# Fitting a minibinder to a peptidoglycan lytic exotransglycosylase

How does a small protein cover a largely hydrophobic patch of helices while accommodating the charged and polar groups scattered across it? That is the problem posed by this site on a peptidoglycan lytic exotransglycosylase from Gammaproteobacteria. All structures and effects on binding described here come from a predictive model, not from experiments.

Target sequence, possibly one domain of the protein: MPENARIREQKQKYLRNKSYLHDVTLRAEPYMYWIAGQVKKRNMPMELVLLPIVESAFNPYATSGANAAGIWQIIPSTGRNYGLKQTHNYDARRDVVASTTAALNMMQRLNKCSTETGC

Starting minibinder, 93 residues: MSKLILIFTAKPSKELRKVLKKIKKKLKKFKYAFKAELEVKEDKNGNAVIKISVYDVDPTKKEFNKDFRELPSAISYLLSNFPMTLETELEQN

Structure prediction before any mutation:
Amino acid sequence: MPENARIREQKQKYLRNKSYLHDVTLRAEPYMYWIAGQVKKRNMPMELVLLPIVESAFNPYATSGANAAGIWQIIPSTGRNYGLKQTHNYDARRDVVASTTAALNMMQRLNKCSTETGC
Amino acid sequence: MSKLILIFTAKPSKELRKVLKKIKKKLKKFKYAFKAELEVKEDKNGNAVIKISVYDVDPTKKEFNKDFRELPSAISYLLSNFPMTLETELEQN
């Protein structure tokens, strides 16, 4: 049995659950325009506001078998590198505002390297 | 122009082709707050490779929540009815 079978099953479970996906709009609605503003401020592709649909169905409590967490599915090491506090009783990767800032900063840094020669 | 690309890989079947035709028709309704296109190719191993490309996203449109709701619905339908994998890419130009 492949070692990643649990991870694949967990992700497909979220995406196969019709009732869970119905709630995506309700979970996203309080944050969508703020996230869009953050994307626009960074001059990043607006399509990024849709990424949490496939990553987590916009569920801040989503956790993968690889311990990626929150709406952006940030792994622990990336979260620490971008300032997301993680203690035994608090995980900023599940904080929609903090994790959106971290995720967009990370993607912006990666994109800057991709578009600049010699980066 | 940028696109969010959802890439599904599955074994081809007559049932899959029928579902993809229905989804493609539904995706044409995405014309207010974003656009979506579906294309199907076959890889070298004989698998169906289905790409749903989403672009021209404008979350400020009043119709955004309606269009937004339909995308998870299409994804859920495919994954619920067919064994397949899903990968995501962001294409930038």

The binder initially lays its strands against target P45, E47, L48, L50 and V54, while its second helix runs from target M32 toward L15. Each variant makes replacements in the binder and is compared with the parent sequence, the best design up to that point.

## The second helix and the neighboring sheet

What happens with S to H at position 76 and E to V at position 89?

The variant scores below the parent sequence. Binder S76 hydrogen-bonds to the backbone of target L15 and touches L21, whereas histidine only grazes target K13 and N17. Nearby hydrogen bonds to target Q12 and R16 also disappear, suggesting that the ring disturbs this polar edge. Position 89 has no steady contact.

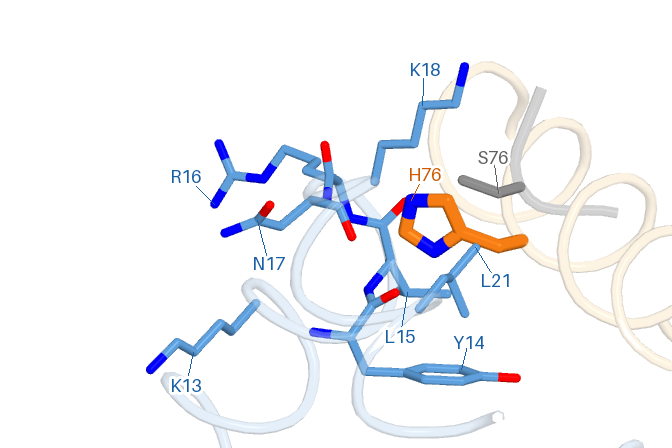
S to H at position 76 near target L15, N17 and L21, with the old side chain gray, the new one orange and target residues blue. Dashes in these pictures mark polar contacts in a single prediction; a bond that most other predictions lack is treated as absent in the text.

How about I to M at position 23 with V to I at position 54?

The calculation disfavors the pair. Binder position 23 is off the interface, but strand residue V54 rests on target L50, which isoleucine hardly reaches. The binder moves, and a new salt bridge from its R69 to target E29 apparently fails to offset the hydrophobic contacts its F68 loses.

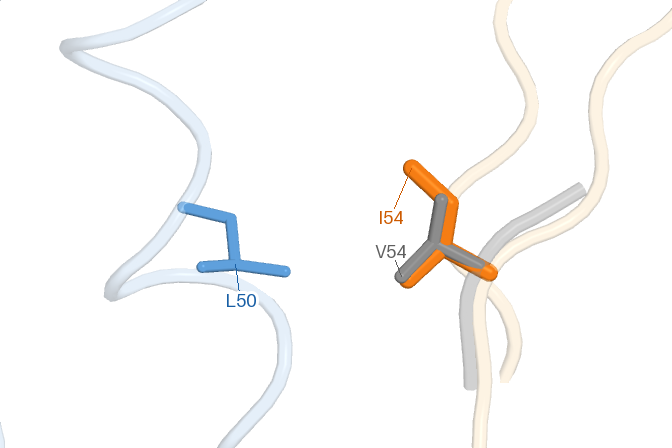
V to I at position 54 beside target L50.

What follows from S to N at position 2 and P to A at position 59?

This variant scores far below the parent sequence, and the model cannot place it reliably. In the parent, binder S2 hydrogen-bonds to target E47, while P59 lies against target A36 and M46 and makes a backbone hydrogen bond to Y33. Losing proline's rigidity could matter, but neither replacement is tested alone.

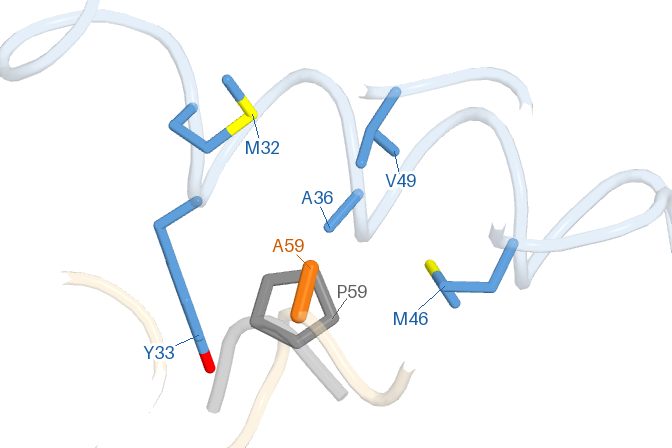
P to A at position 59 near target Y33, A36 and M46.

And N to M at position 65 with E to Q at position 91?

The calculation favors this variant, which becomes the parent sequence. On the second helix, binder N65 touches target T25, while methionine reaches E29 and M32. A flexible nonpolar chain plausibly suits M32 better than an amide does. Position 91 makes no steady contact, though its contribution cannot be excluded.

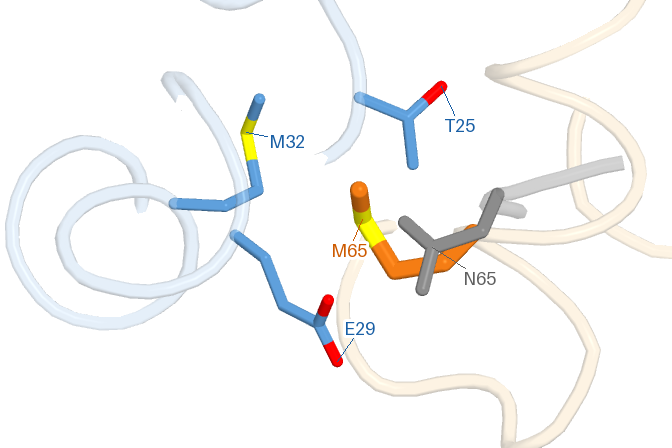
N to M at position 65 with target T25, E29 and M32.

What comes of R to M at position 69 and P to D at position 83?

The result is a score below the parent sequence. Binder R69 only brushes target T25, whereas methionine covers L21, V24 and T25, a seemingly good match. However, the binder repositions, and its I75 and L79 leave target L15. Loop position 83 has no steady contact but could affect backbone shape.

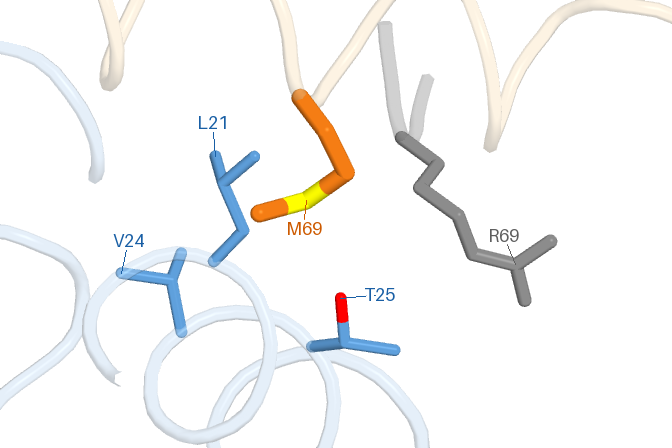
R to M at position 69 facing target L21, V24 and T25.

What if F to A at position 68 joins R to M at position 69, S to H at position 76 and E to V at position 89?

Together they score above the parent sequence, and all four are carried forward. Binder F68 spans a broad patch including target V24, M32, L50 and I53, which alanine scarcely touches. The binder settles differently: its M69 meets target V24 and T25, H76 meets Y20, F34 reaches L50, and F64 adds Y33 and V49. V89 makes no steady contact.

Three of these replacements appear in earlier disfavored variants. Removing the bulky ring may permit a seating that suits them, although no variant isolates that effect.

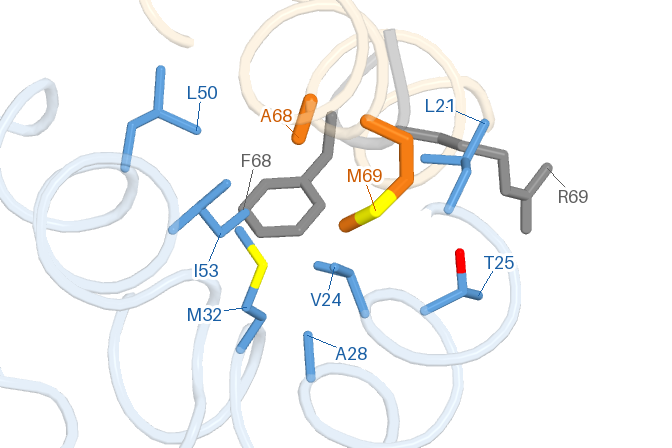
F to A at position 68 and R to M at position 69 near target V24, T25, M32 and L50, with the old binder laid onto the new pose.

How does Y to N at position 55 fare with M to N at position 69?

It scores below the parent sequence. Strand position 55 only skims target E47 either way, but N69 gives up methionine's close fit against target V24 and T25. The shorter, polar chain probably covers that surface poorly. The binder also shifts, and its F64 and M65 lose target Y33.

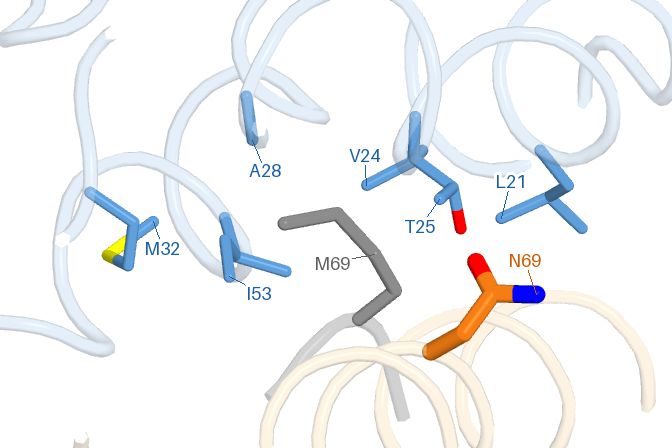
M to N at position 69 near target L21, V24 and T25.

What about L to N at position 4, A to V at position 68, H to L at position 76 and Y to T at position 77?

The calculation strongly disfavors them and yields no dependable arrangement. In the parent, binder L4 lies against target E47 and L50 and H76 against Y20, while A68 and Y77 make only glancing contacts. Putting a polar amide beside target L50 is one possible cause among several.

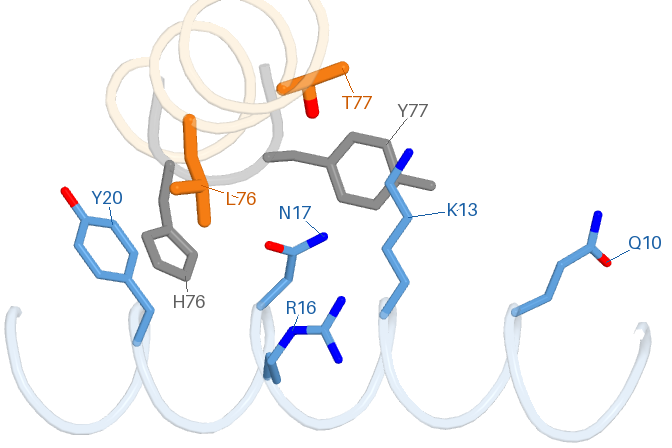
H to L at position 76 and Y to T at position 77 near target K13, N17 and Y20.

## The strands, loops and middle of the helix

What is the effect of L to V at position 6, V to Y at position 57, A to V at position 68 and N to Q at position 81?

The variant falls far below the parent sequence. Binder V6 loses leucine's contact with target V54. Y57 keeps target M46 and the backbone hydrogen bond to E47 but otherwise loosens against E47, and Q81 merely brushes K13. V68 gains target M32 and L50, yet the binder moves, its P59 leaving A36 and M46 and its F64 leaving M32. Added bulk may displace these neighbors.

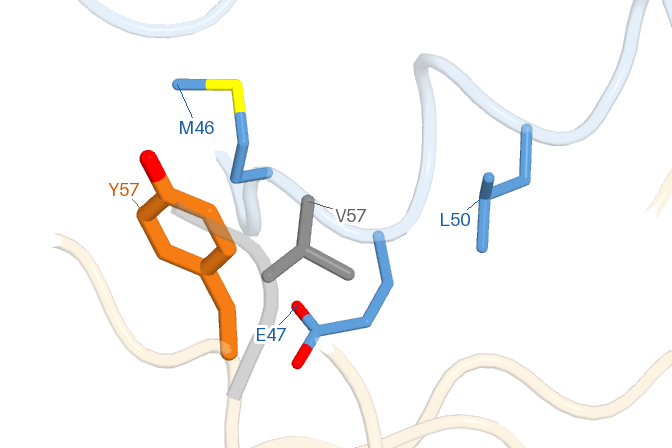
V to Y at position 57 beside target M46, E47 and L50.

Where do A to P at position 68 and Q to Y at position 92 lead?

They are disfavored by the calculation. Binder Y92 keeps target P45 and adds N111, but P68 loses even alanine's light contacts, and binder F64 and L71 leave target L50. Proline lacks a backbone NH and may distort the helix.

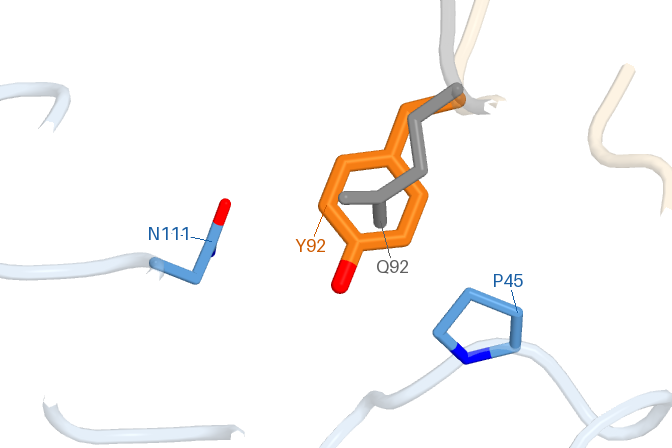
Q to Y at position 92 with target P45 and N111.

What happens on combining F to I at position 64 with M to W at position 65?

The score drops far below that of the parent sequence. Binder F64 sits among target M32, Y33, V49 and L50, where isoleucine makes no steady contact. W65 adds target T25 and E29 while losing Y33, apparently too little to replace the phenyl ring's reach.

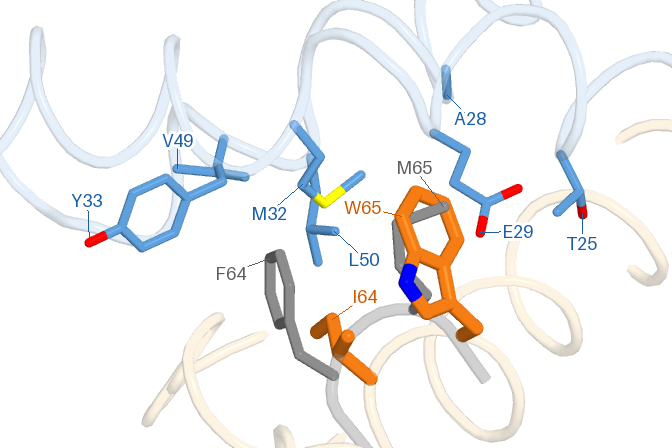
F to I at position 64 and M to W at position 65 near target A28, M32, Y33 and L50.

How do L to F at position 4 and H to F at position 76 compare?

The calculation disfavors them heavily. Binder F4 extends leucine's contacts to target L51 and V54, while F76 leaves Y20 for I7, Q10 and V54. In the altered arrangement, binder F64 and L71 lose target L50, so the new contacts may come at the expense of central ones.

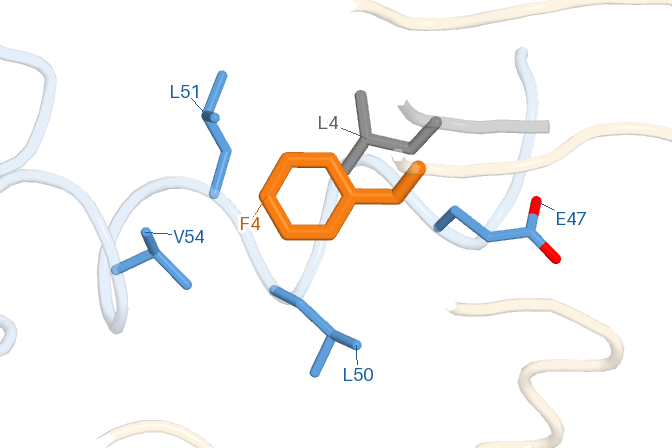
L to F at position 4 against target E47, L50, L51 and V54.

What results from L to Y at position 6, D to K at position 56, P to Y at position 72 and Q to E at position 92?

The variant scores about level with the parent sequence, which is retained. Binder Y6 keeps target V54 and E92 keeps P45. K56 preserves the hydrogen bond to target E47, consistent with a bond made through backbone. Binder Y72 trades target V24 and I53 for V54 and A57, and as the binder shifts, gains at L50 and L51 may balance losses at Y33 and A36.

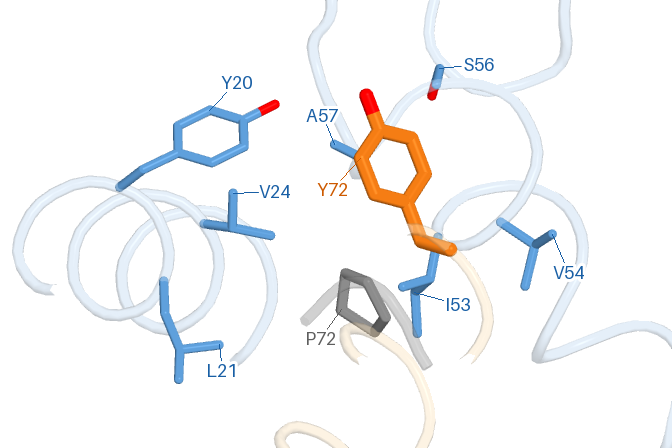
P to Y at position 72 near target V24, I53, V54 and A57.

What about L to F at position 4, K to R at position 61, Y to S at position 77 and L to Q at position 90?

This set scores far below the parent sequence. Binder F4 adds target V54, but polar Q90 barely reaches L48, which leucine covers. Binder positions 61 and 77 lose faint contacts, and V57 loses its backbone hydrogen bond to target E47. Both variants containing F4 fare badly, hinting that the ring fits poorly here.

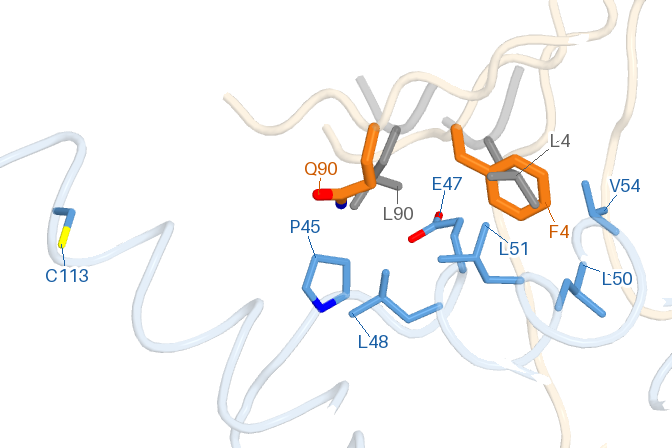
L to F at position 4 and L to Q at position 90 near target E47, L48 and L50.

And L to I at position 4, L to I at position 6, F to M at position 34 and L to V at position 90?

The calculation finds little difference, so the parent sequence stays. Binder I6 retains target V54 and M34 retains L50, while I4 and V90 keep their partners and add L51. Binder F64 loses target L50, but binder V54 gains it. These positions seem to tolerate modest reshaping that keeps them hydrophobic.

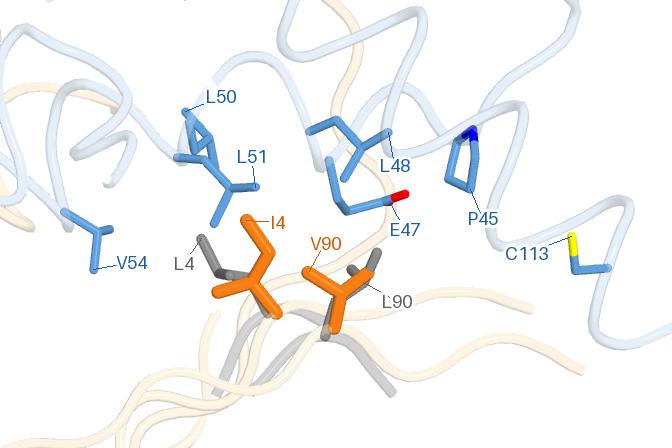
L to I at position 4 and L to V at position 90 around target L48, L50 and L51.

## The helix face toward target Y20 through Y33

What does F to I at position 64 do alongside M to T at position 69?

The pair is strongly disfavored by the calculation. Binder I64 keeps only a faint touch on target L50, and T69 holds V24 but loses T25. Both variants with I64 score far lower, pointing toward a need for the aromatic ring, though each includes another replacement.

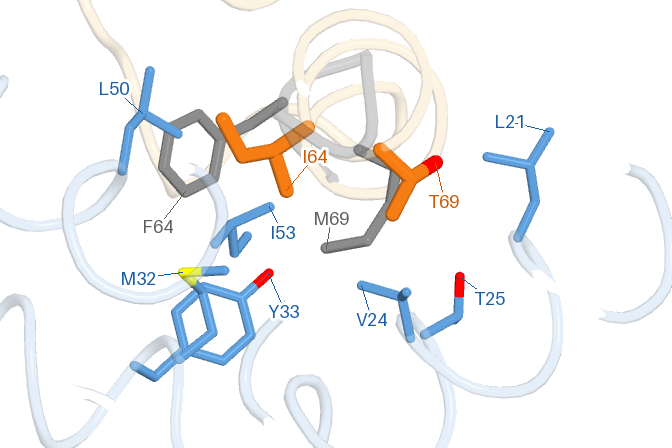
F to I at position 64 and M to T at position 69 near target V24, T25, M32 and L50.

How does V to A at position 19 fare with P to A at position 72?

This variant scores above the parent sequence and replaces it. Binder position 19, in the first helix, makes no steady contact. Binder P72 presses against target V24 and I53, whereas alanine only lightly meets Y20, L21 and I53. Binder L4 gains target L51, while M65 loses Y33 and L71 loses L50. These contacts do not explain the improvement; alanine may simply suit the helix better than proline.

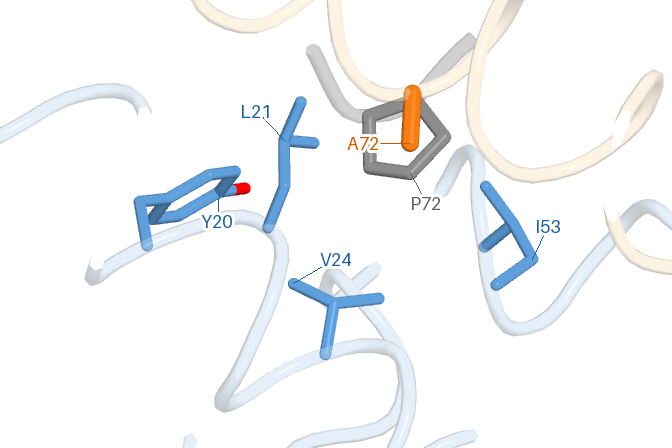
P to A at position 72 near target Y20, L21, V24 and I53.

## What the target asks of a binder

This last variant is the best overall, scoring far above the starting design with a confidently predicted interface. It carries A19, M65, A68, M69, A72, H76, V89 and Q91.

Final sequence: MSKLILIFTAKPSKELRKALKKIKKKLKKFKYAFKAELEVKEDKNGNAVIKISVYDVDPTKKEFMKDAMELASAIHYLLSNFPMTLETVLQQN

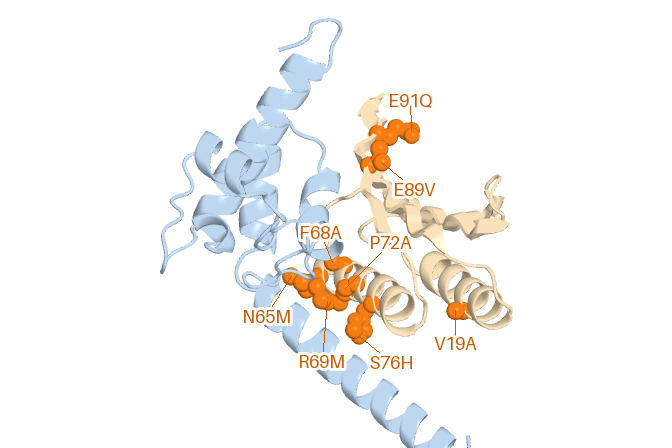
The final complex, with the target pale blue, the binder pale orange and side chains that differ from the start as orange spheres.

The predictions favor a helix with aromatic F64 against target M32, Y33, V49 and L50, flexible M65 over A28 and M32, and M69 over V24 and T25. They favor alanine at binder positions 68 and 72, with H76 beside target Y20 in that setting.

On the sheet, they favor medium-sized aliphatic residues at binder positions 4, 6 and 90, covering target L48, L51 and V54. The adjoining binder loop supplies backbone hydrogen bonds from positions 56 and 57 to target E47 and sets P59 against A36 and M46.

Disfavored variants suggest avoiding isoleucine at binder position 64, valine or proline at 68, short polar chains at 69, phenylalanine at 4, and amides at 4 or 90. Because replacements are always tested in groups, these preferences remain inferences. Overall, the predictions favor side chains that let helix and sheet settle together over those that merely add contacts.